The starting design was an antibody Fv set against the putative pre-16S rRNA nuclease from the Bacteroidota/Chlorobiota group, possibly one domain of that protein. The structures and binding changes described here were predicted by a computational model, not observed.

Target: MDSSQPRIAAVDYGTRRVGLAVTDPLRLFAQPLGAFPPDEAVRQLQRLHERDGLATVVVGWPLLEDGTEGKATRRVEPFVGRLRNVLPGVVVVKQDERYTSQRAAEALVVAGVRKKARREKGRLDAAAATLILQDYLDEGGRE

Starting design: VH: EVQLQESGPSLVKPSQTLSLTCSVTGDSITKYVSNWIRKFPGNKLEYMGYIAVDGATAYSPSLKSRISITRDTSKNQHYLQLNSVTSEDTATYYCASMEAYKGIMRDYWGQGTTLTVSS VL: DIVMTQSHKFMSTSVGHRVSITCKASQDIGKYLAWYQQKPGQSPKLLIYWASTRATGVPDRFTGSGSGTDFTLTISNVQSEDLADYFCQQMNSWPLTFGGGTKLEIK

Modelled complex:
Amino acid sequence: MDSSQPRIAAVDYGTRRVGLAVTDPLRLFAQPLGAFPPDEAVRQLQRLHERDGLATVVVGWPLLEDGTEGKATRRVEPFVGRLRNVLPGVVVVKQDERYTSQRAAEALVVAGVRKKARREKGRLDAAAATLILQDYLDEGGRE
Amino acid sequence: EVQLQESGPSLVKPSQTLSLTCSVTGDSITKYVSNWIRKFPGNKLEYMGYIAVDGATAYSPSLKSRISITRDTSKNQHYLQLNSVTSEDTATYYCASMEAYKGIMRDYWGQGTTLTVSS
Amino acid sequence: DIVMTQSHKFMSTSVGHRVSITCKASQDIGKYLAWYQQKPGQSPKLLIYWASTRATGVPDRFTGSGSGTDFTLTISNVQSEDLADYFCQQMNSWPLTFGGGTKLEIK
């Protein structure tokens, strides 16, 4: 019953594609896992939990610029509920992502990724999830 | 500069509990993953476990029922407790602090302390 | 647990030469491999992480390569201070596991 759960994962939710990132087992780095349809993203997280152990899933929380909730957070909220139901014992937290998509796009430009040549949708979604997770780690990993 | 020092007994009898302290200076332990690693006679390394920045622990499955890692942030120390030791626990024990800030991994190690388990 | 195998327990070389130390994982670990150096009487020290990224202060004569299951640490222009044990470690899955080590001797 006492298994270690060293991993933290992050989610950048979209209705067609969900970006996923996961930490290494020491929780030092955020690493992209990929972008998947929502049902497959859940299966990926379940497999990770079964294989390695998840302590926390960090869900990007798309607040409006003034810090209030709106249409985007209402779309993400059912997915948060789903994760809590299918990942028993895993803490699901919401992480402010107001500027994450811009930072992800900027990171890809700095890395020299050409916009159209690199399947931009999948790379941007996974990069956004990675930035969400890295922000969480940099802020001290609140539980 | 972050510096680490292990302290504790150098000799323990079988069935006793090993308790080691890692004292850290130069920065707060709350910024690092705090780790215990040991090196056996014969040069083999084992990753025993850690306590993460947020206080959560992870232990090697081979040690899970016997190991405990804790910390005291006010003293800037973390601790290893290993119950029911045998001669197979004879090793040099290291504490290590690890971070990955802005994509750069850094490690800081103590000098190591040799423990012998002997009757 | 992922078993990490370093097939050569000992290797010898001379100053100025090139040496390659190999490490094989029992399953695919992507690029999630680190190399540690431990000089006589010292603690381990990180040399390489993510298979090929040098840690801070590591000379560029140390290079890491490989992905999947086969990894190599190459030391070019070997110096006398490179006398050490070299360990690979996978960072793909818990528990983290080390290779058995390779002791590099300088003639």

Numbering is sequential along each chain. Antibody residues are labelled heavy or light, and all others belong to the target.

The Fv sat mainly over an exposed, largely hydrophobic loop running from P25 to F29. Heavy Y47 and Y50 and light W94 and L96 gathered around P25 and L26. Heavy V33, M98, A100 and M105 covered L28, while light W50 lay against F29 and light Y32 against Q31. Polar links included a salt bridge from heavy D54 to R27 and backbone hydrogen bonds from heavy Y59 to S4 and from light N92 to R7. This design served as the first lead.

The first round made the change heavy Y50T in CDR-H2, where the tyrosine lay against P25 and L26 and hydrogen-bonded to the P25 backbone. Predicted affinity held about level, and the lead was kept. Threonine retained only the L26 contact, but heavy V33 now reached L26, heavy A58 reached Q5 and heavy Y101 reached D138, which may have offset the losses.

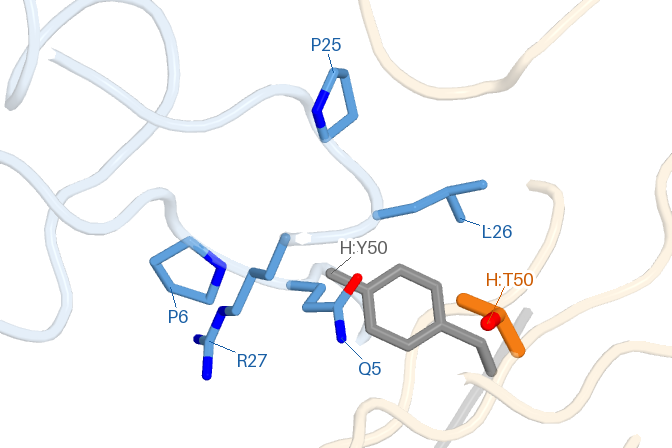
Heavy Y50T near Q5, P25 and L26, with the old side chain gray, the new one orange and the target's residues blue. These views use one predicted model apiece and draw its polar contacts as dashes; some don't hold up in repeat predictions, and the text doesn't count them.

Heavy A100P came next, replacing a CDR-H3 alanine that nestled against L28 and F29. The variant was a poorer predicted binder and was dropped. It could not be placed reliably on the target, so contacts offered no explanation. Proline restricts the backbone and lacks an amide hydrogen, either of which might have disturbed the loop.

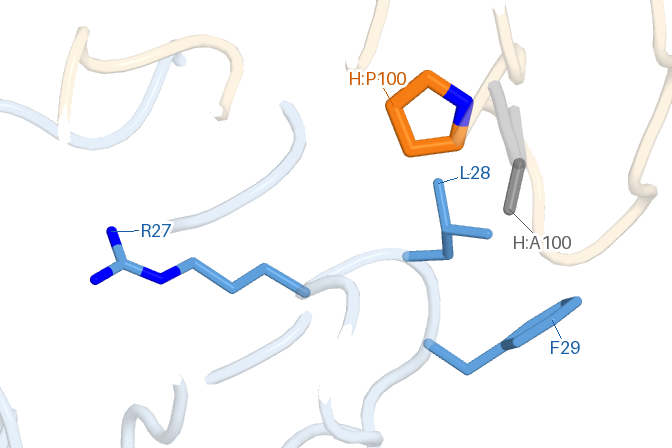
Heavy A100P, laid onto the earlier design's pose, with R27, L28 and F29.

In round three, light W50I replaced the CDR-L2 tryptophan resting on F29. Predicted affinity rose sharply, and the variant became the current lead. Isoleucine still touched F29, but the whole Fv shifted. Heavy V33 met L26, heavy Y50 met Q5 and heavy A58 met S4, while the R27 salt bridge, the heavy Y59 bond to S4 and the heavy Y47 contact with L26 disappeared. A compact hydrophobic side chain probably let the antibody settle in a way the broad indole ring had prevented.

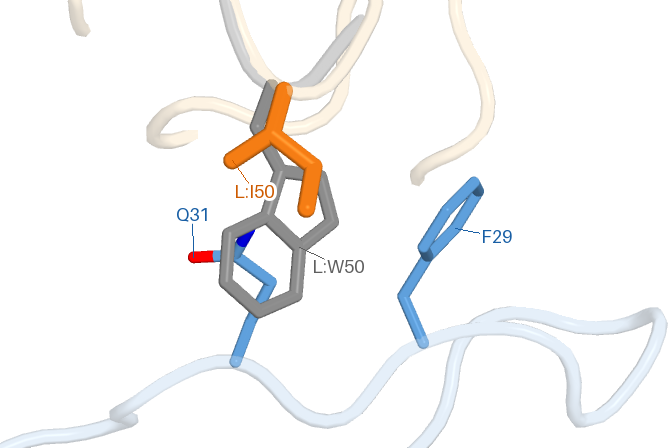
Light W50I beside F29 and Q31, with the old binder laid onto the new pose.

Light S93Y altered a CDR-L3 serine that only grazed R7 and P25. The change was predicted to leave binding much as it was and was not adopted. Tyrosine extended toward R51 and D52 without making firm contact, and neighbouring light N92 gained a hydrogen bond to R7. The position seemed to have room for a ring but little for it to grip.

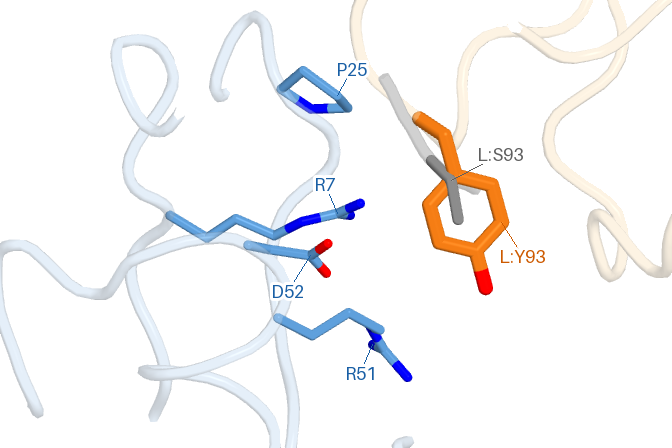
Light S93Y with R7, P25, R51 and D52.

Round five paired heavy A56T, at a CDR-H2 alanine touching Q5, with light W94L, at a CDR-L3 tryptophan spanning S3, S4 and P25. Together they were predicted to diminish binding, and neither was kept. Threonine still met Q5, but leucine reached only S4, and heavy Y50 lost its hydrogen bond to the P25 backbone. Reduced coverage of P25 was a plausible cause, although the two changes could not be judged separately.

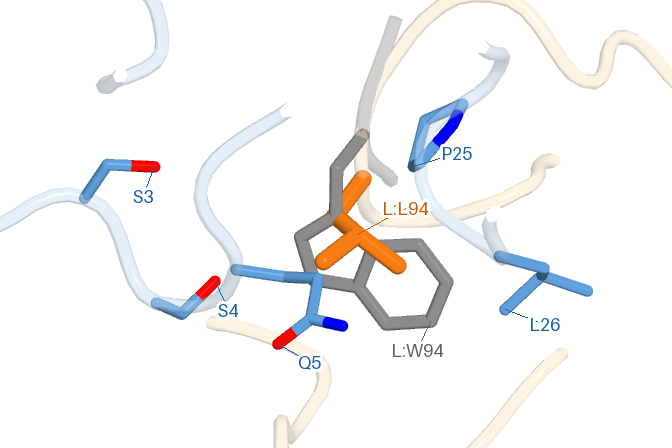
Light W94L with S3, S4, Q5, P25 and L26.

Heavy K102Y followed, at a CDR-H3 lysine whose backbone hydrogen-bonded to D138 in a target helix. Predicted affinity fell steeply, so the current lead stayed. Yet the tyrosine made extensive contact with R103, A104, A107, Q134, D135 and D138, including a hydrogen bond to D135, and its neighbours also found new partners. Meanwhile, heavy V33 left L26 and heavy A58 left S4. The new patch may have drawn the Fv out of its seat, and removing a positive charge near aspartates may also have hurt. A longer set of contacts was no guarantee of stronger predicted binding.

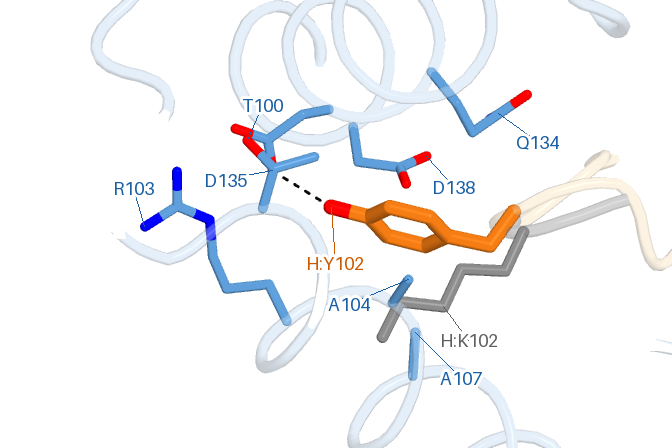
Heavy K102Y with R103, A104, A107, Q134, D135 and D138, the old binder laid onto the new pose.

Round seven combined light I50Y and light W94F, replacing the isoleucine on F29 and the tryptophan on S3, S4 and P25. The pair gave a poorer predicted binder and was set aside. Tyrosine met Q31 instead of F29, phenylalanine kept S3 and S4 but missed P25, and light M91 also came away from F29. Both ends of the hydrophobic loop thus lost cover, so either change could have been responsible.

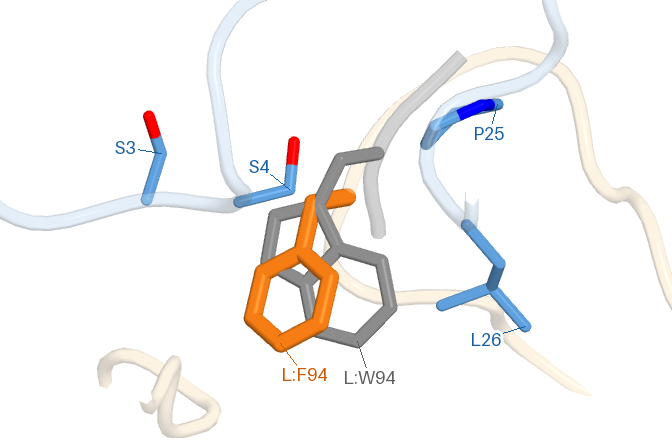
Light W94F with S3, S4, P25 and L26.

Heavy A100I was then tested with light Y32W. The alanine sat on L28, while the CDR-L1 tyrosine touched D24 and Q31 and hydrogen-bonded to the V22 backbone. This combination was predicted to diminish binding greatly and was discarded. No dependable pose emerged. Both replacements added bulk, which suggested crowding but did not show where.

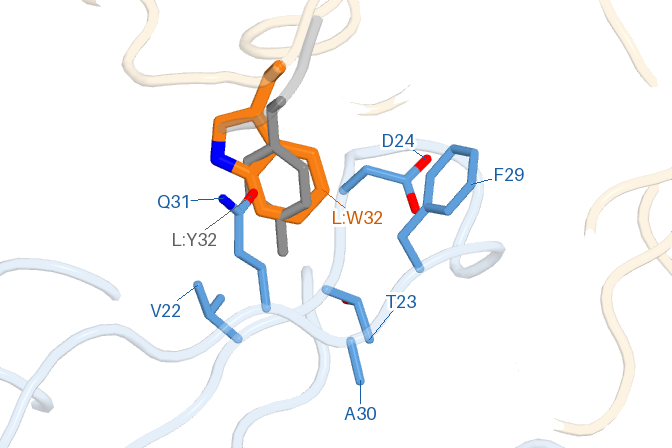
Light Y32W with V22, D24, F29 and Q31.

Round nine tried light Y32I alone, at the same tyrosine bridging V22, D24 and Q31. The result was a better predicted binder, which took over as the current lead. Isoleucine kept only the Q31 contact, and light M91 lost touch with F29, so the contacts did not account for the gain. Perhaps a smaller side chain fitted more easily beside the Q31 strand. The hydrogen bond may also have been worth little, since burying a hydroxyl costs it its bonds to water.

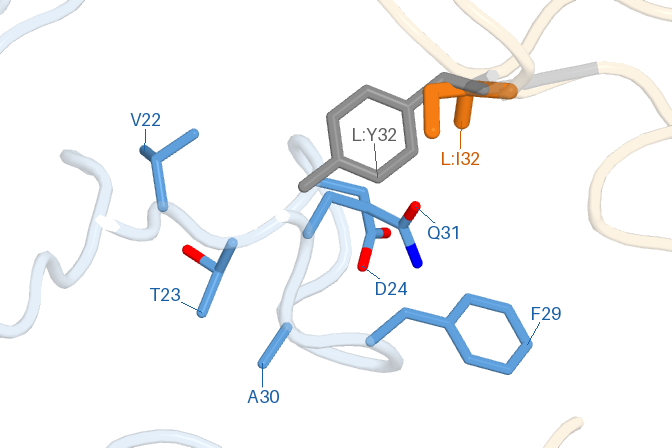
Light Y32I with V22, D24, F29 and Q31.

Light I50W then restored the original tryptophan in place of an isoleucine that now touched both F29 and Q31. Predicted affinity fell a long way, and isoleucine was retained. Tryptophan contacted F29 alone, and light Y49 lost its hold on that residue, although heavy V33 and M98 gained contact with L28. With round three, this suggested that a large ring fitted poorly here whether light position 32 held tyrosine or isoleucine.

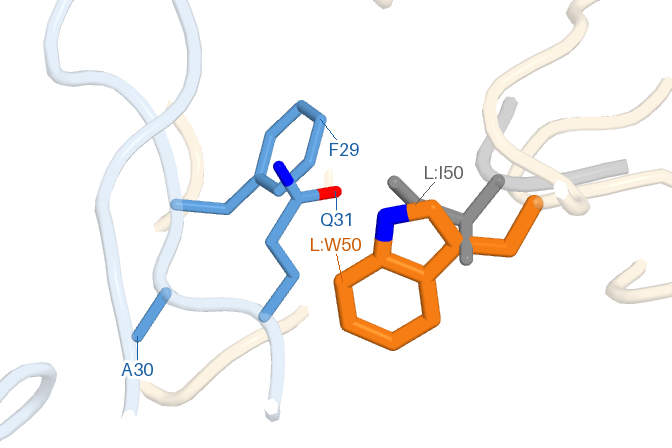
Light I50W with F29, A30 and Q31.

In round eleven, heavy A56R put a long, positive side chain where alanine had touched Q5. Predicted affinity barely moved, and the change was left behind. Arginine lay near the similarly charged R27, and heavy Y50 lost a hydrogen bond to the Q5 backbone. Heavy A58 and light W94 picked up Q5 while releasing S4 and S3, respectively. The target's N-terminal segment appeared able to trade contacts at little net cost.

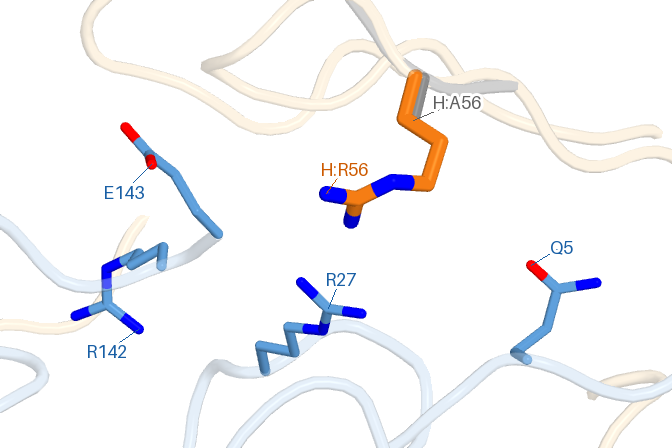
Heavy A56R with Q5, R27, R142 and E143.

Light Y49K changed a framework tyrosine that leaned on F29. It was predicted to diminish binding, so the tyrosine stayed. Lysine found no lasting partner, and heavy A100 also lost F29. New contacts from light M91 to F29 and from heavy M98 and M105 to L28 did not make up the difference. A flexible, charged side chain was probably a poor substitute for a ring against phenylalanine.

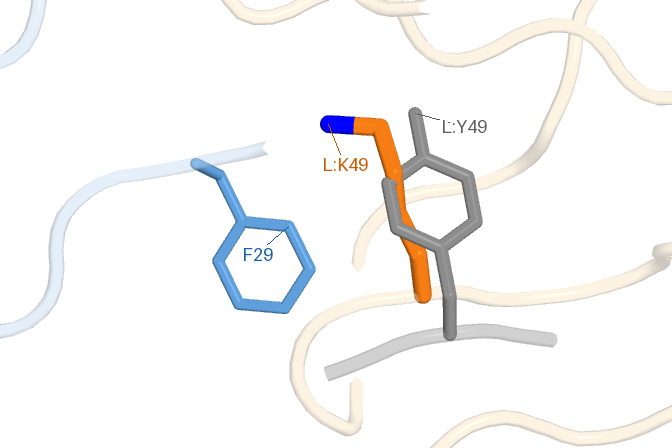
Light Y49K beside F29.

Round thirteen brought together heavy D54S and heavy A58G in CDR-H2, where the aspartate lay against E143 and the alanine against S4. The pair was predicted to boost binding, and both entered the current lead. Serine stayed on E143, while glycine only brushed S3 and S4. Heavy Y50 gained a hydrogen bond to S4, heavy Y59 paired backbone to backbone with S3, and heavy V53 met R142. In exchange, heavy Y50 lost its bond to P25, heavy A100 left F29 and light W94 left S3.

With its salt bridge gone since round three, the aspartate had been facing another acid, so serine may have relieved repulsion. Glycine may have let the N-terminal segment come closer. Neither change was tested alone, so the credit could not be divided.

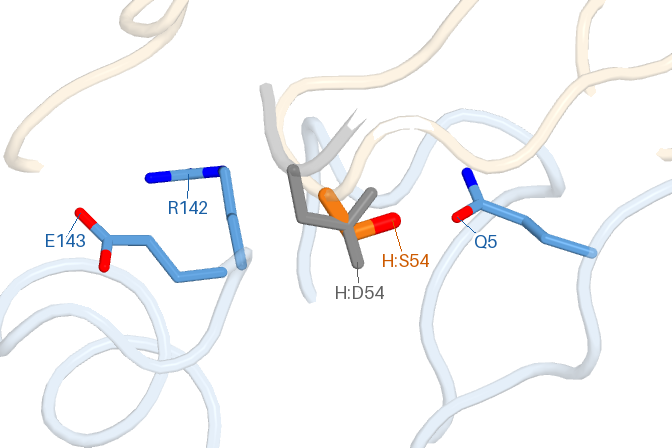
Heavy D54S with Q5, R142 and E143.

Heavy Y101F removed the hydroxyl from a CDR-H3 tyrosine resting against D138. The variant was neither a better nor a poorer predicted binder, and the lead stood. Phenylalanine made the same contact, implying that the hydroxyl contributed little.

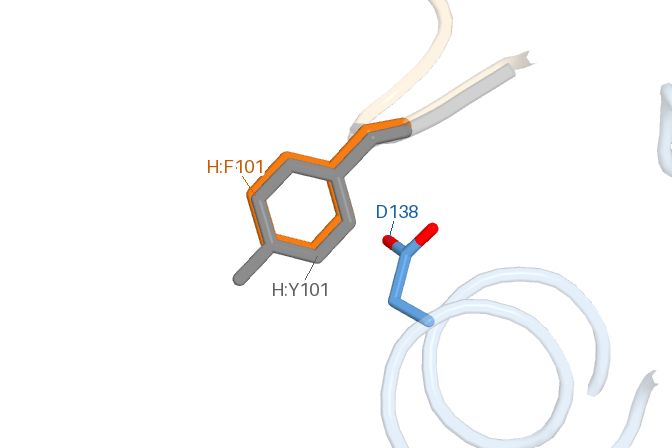
Heavy Y101F beside D138.

Heavy G103S added a small side chain to a CDR-H3 glycine at the fringe of Q134. Predicted affinity was essentially unchanged, and glycine was kept. Serine only skimmed F29 and Q134, apparently fitting without engaging either.

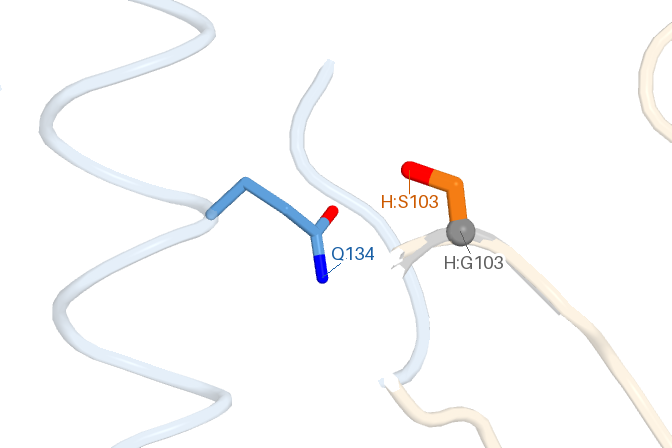
Heavy G103S beside Q134.

Heavy Y101I returned to the tyrosine on D138, this time removing the ring. Predicted affinity again stayed about the same, and the change was not carried forward. Isoleucine made only glancing contact with D138 and R142, while heavy A100 regained F29. An aromatic ring therefore seemed dispensable here.

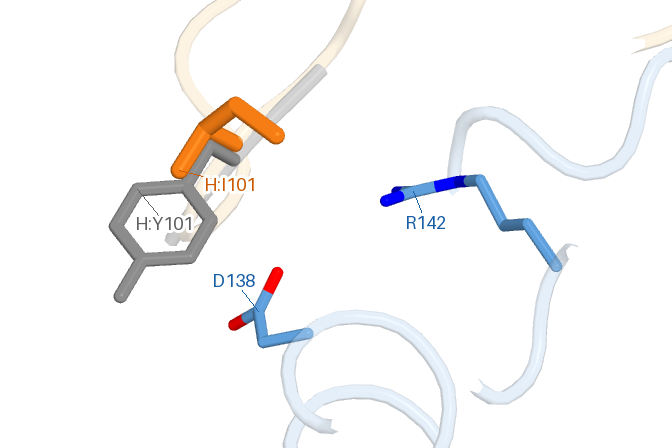
Heavy Y101I with D138 and R142.

Round seventeen revisited heavy A100P in the current lead, where the alanine touched L28 and its backbone hydrogen-bonded to R142. The variant was a much poorer predicted binder and was rejected. Proline lay against L28 and R142, but the hydrogen bond was gone. So were the heavy Y50 bond to S4 and the contacts of heavy V53 with E143 and heavy Y101 with D138, though heavy M98 gained L28 and heavy G103 bonded to D138. Since proline had lowered predicted affinity in both backgrounds, its constraint on the CDR-H3 backbone was the likeliest shared cause.

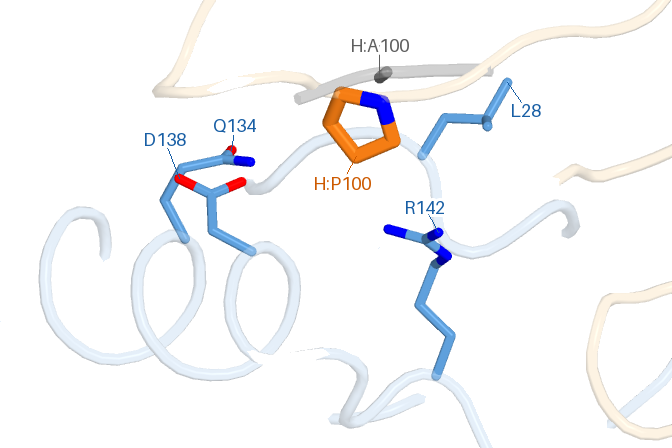
Heavy A100P with L28, Q134, D138 and R142.

The best design was the lead from round thirteen, carrying light W50I, light Y32I, heavy D54S and heavy A58G. It was a far better predicted binder than the start, and its interface was modelled with confidence.

Final design: VH: EVQLQESGPSLVKPSQTLSLTCSVTGDSITKYVSNWIRKFPGNKLEYMGYIAVSGATGYSPSLKSRISITRDTSKNQHYLQLNSVTSEDTATYYCASMEAYKGIMRDYWGQGTTLTVSS VL: DIVMTQSHKFMSTSVGHRVSITCKASQDIGKILAWYQQKPGQSPKLLIYIASTRATGVPDRFTGSGSGTDFTLTISNVQSEDLADYFCQQMNSWPLTFGGGTKLEIK

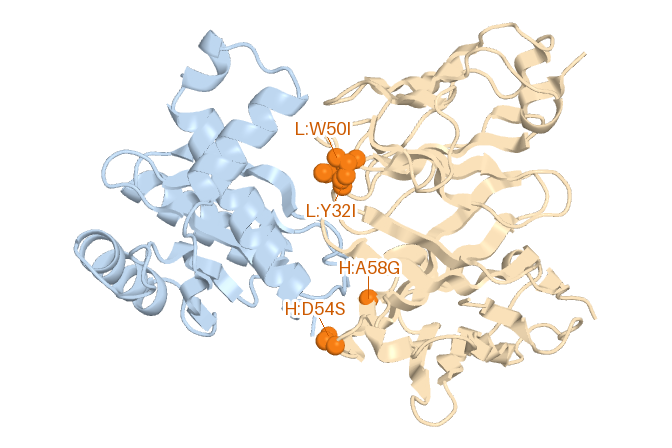
The whole final complex, with the target pale blue, the binder pale orange and side chains that differ from the start as orange spheres.

For this target, the predictions favored close hydrophobic cover of the P25 to F29 loop. Light W94 covered P25, heavy V33 and Y50 and light L96 covered L26, and heavy A100 and M105 covered L28. F29 was best served by an aromatic residue at light 49 beside a compact isoleucine at light 50, with another isoleucine at light 32 against Q31. Around this core, hydrogen bonds held S3, S4, Q5, R7, D138 and R142, many through backbone atoms. Small, uncharged residues at heavy 54 and 58 were favored as a pair, while light 93 and heavy 56, 101 and 103 tolerated the single changes tried without a predicted gain.

The predictions argued against tryptophan at light 50, lysine at light 49, proline at heavy 100 and tyrosine at heavy 102. On the weaker evidence of paired changes, they also discouraged shrinking light W94 or adding bulk at both heavy 100 and light 32. Overall, they favored side chains that let the Fv settle onto the hydrophobic loop over larger ones that simply reached more of the target.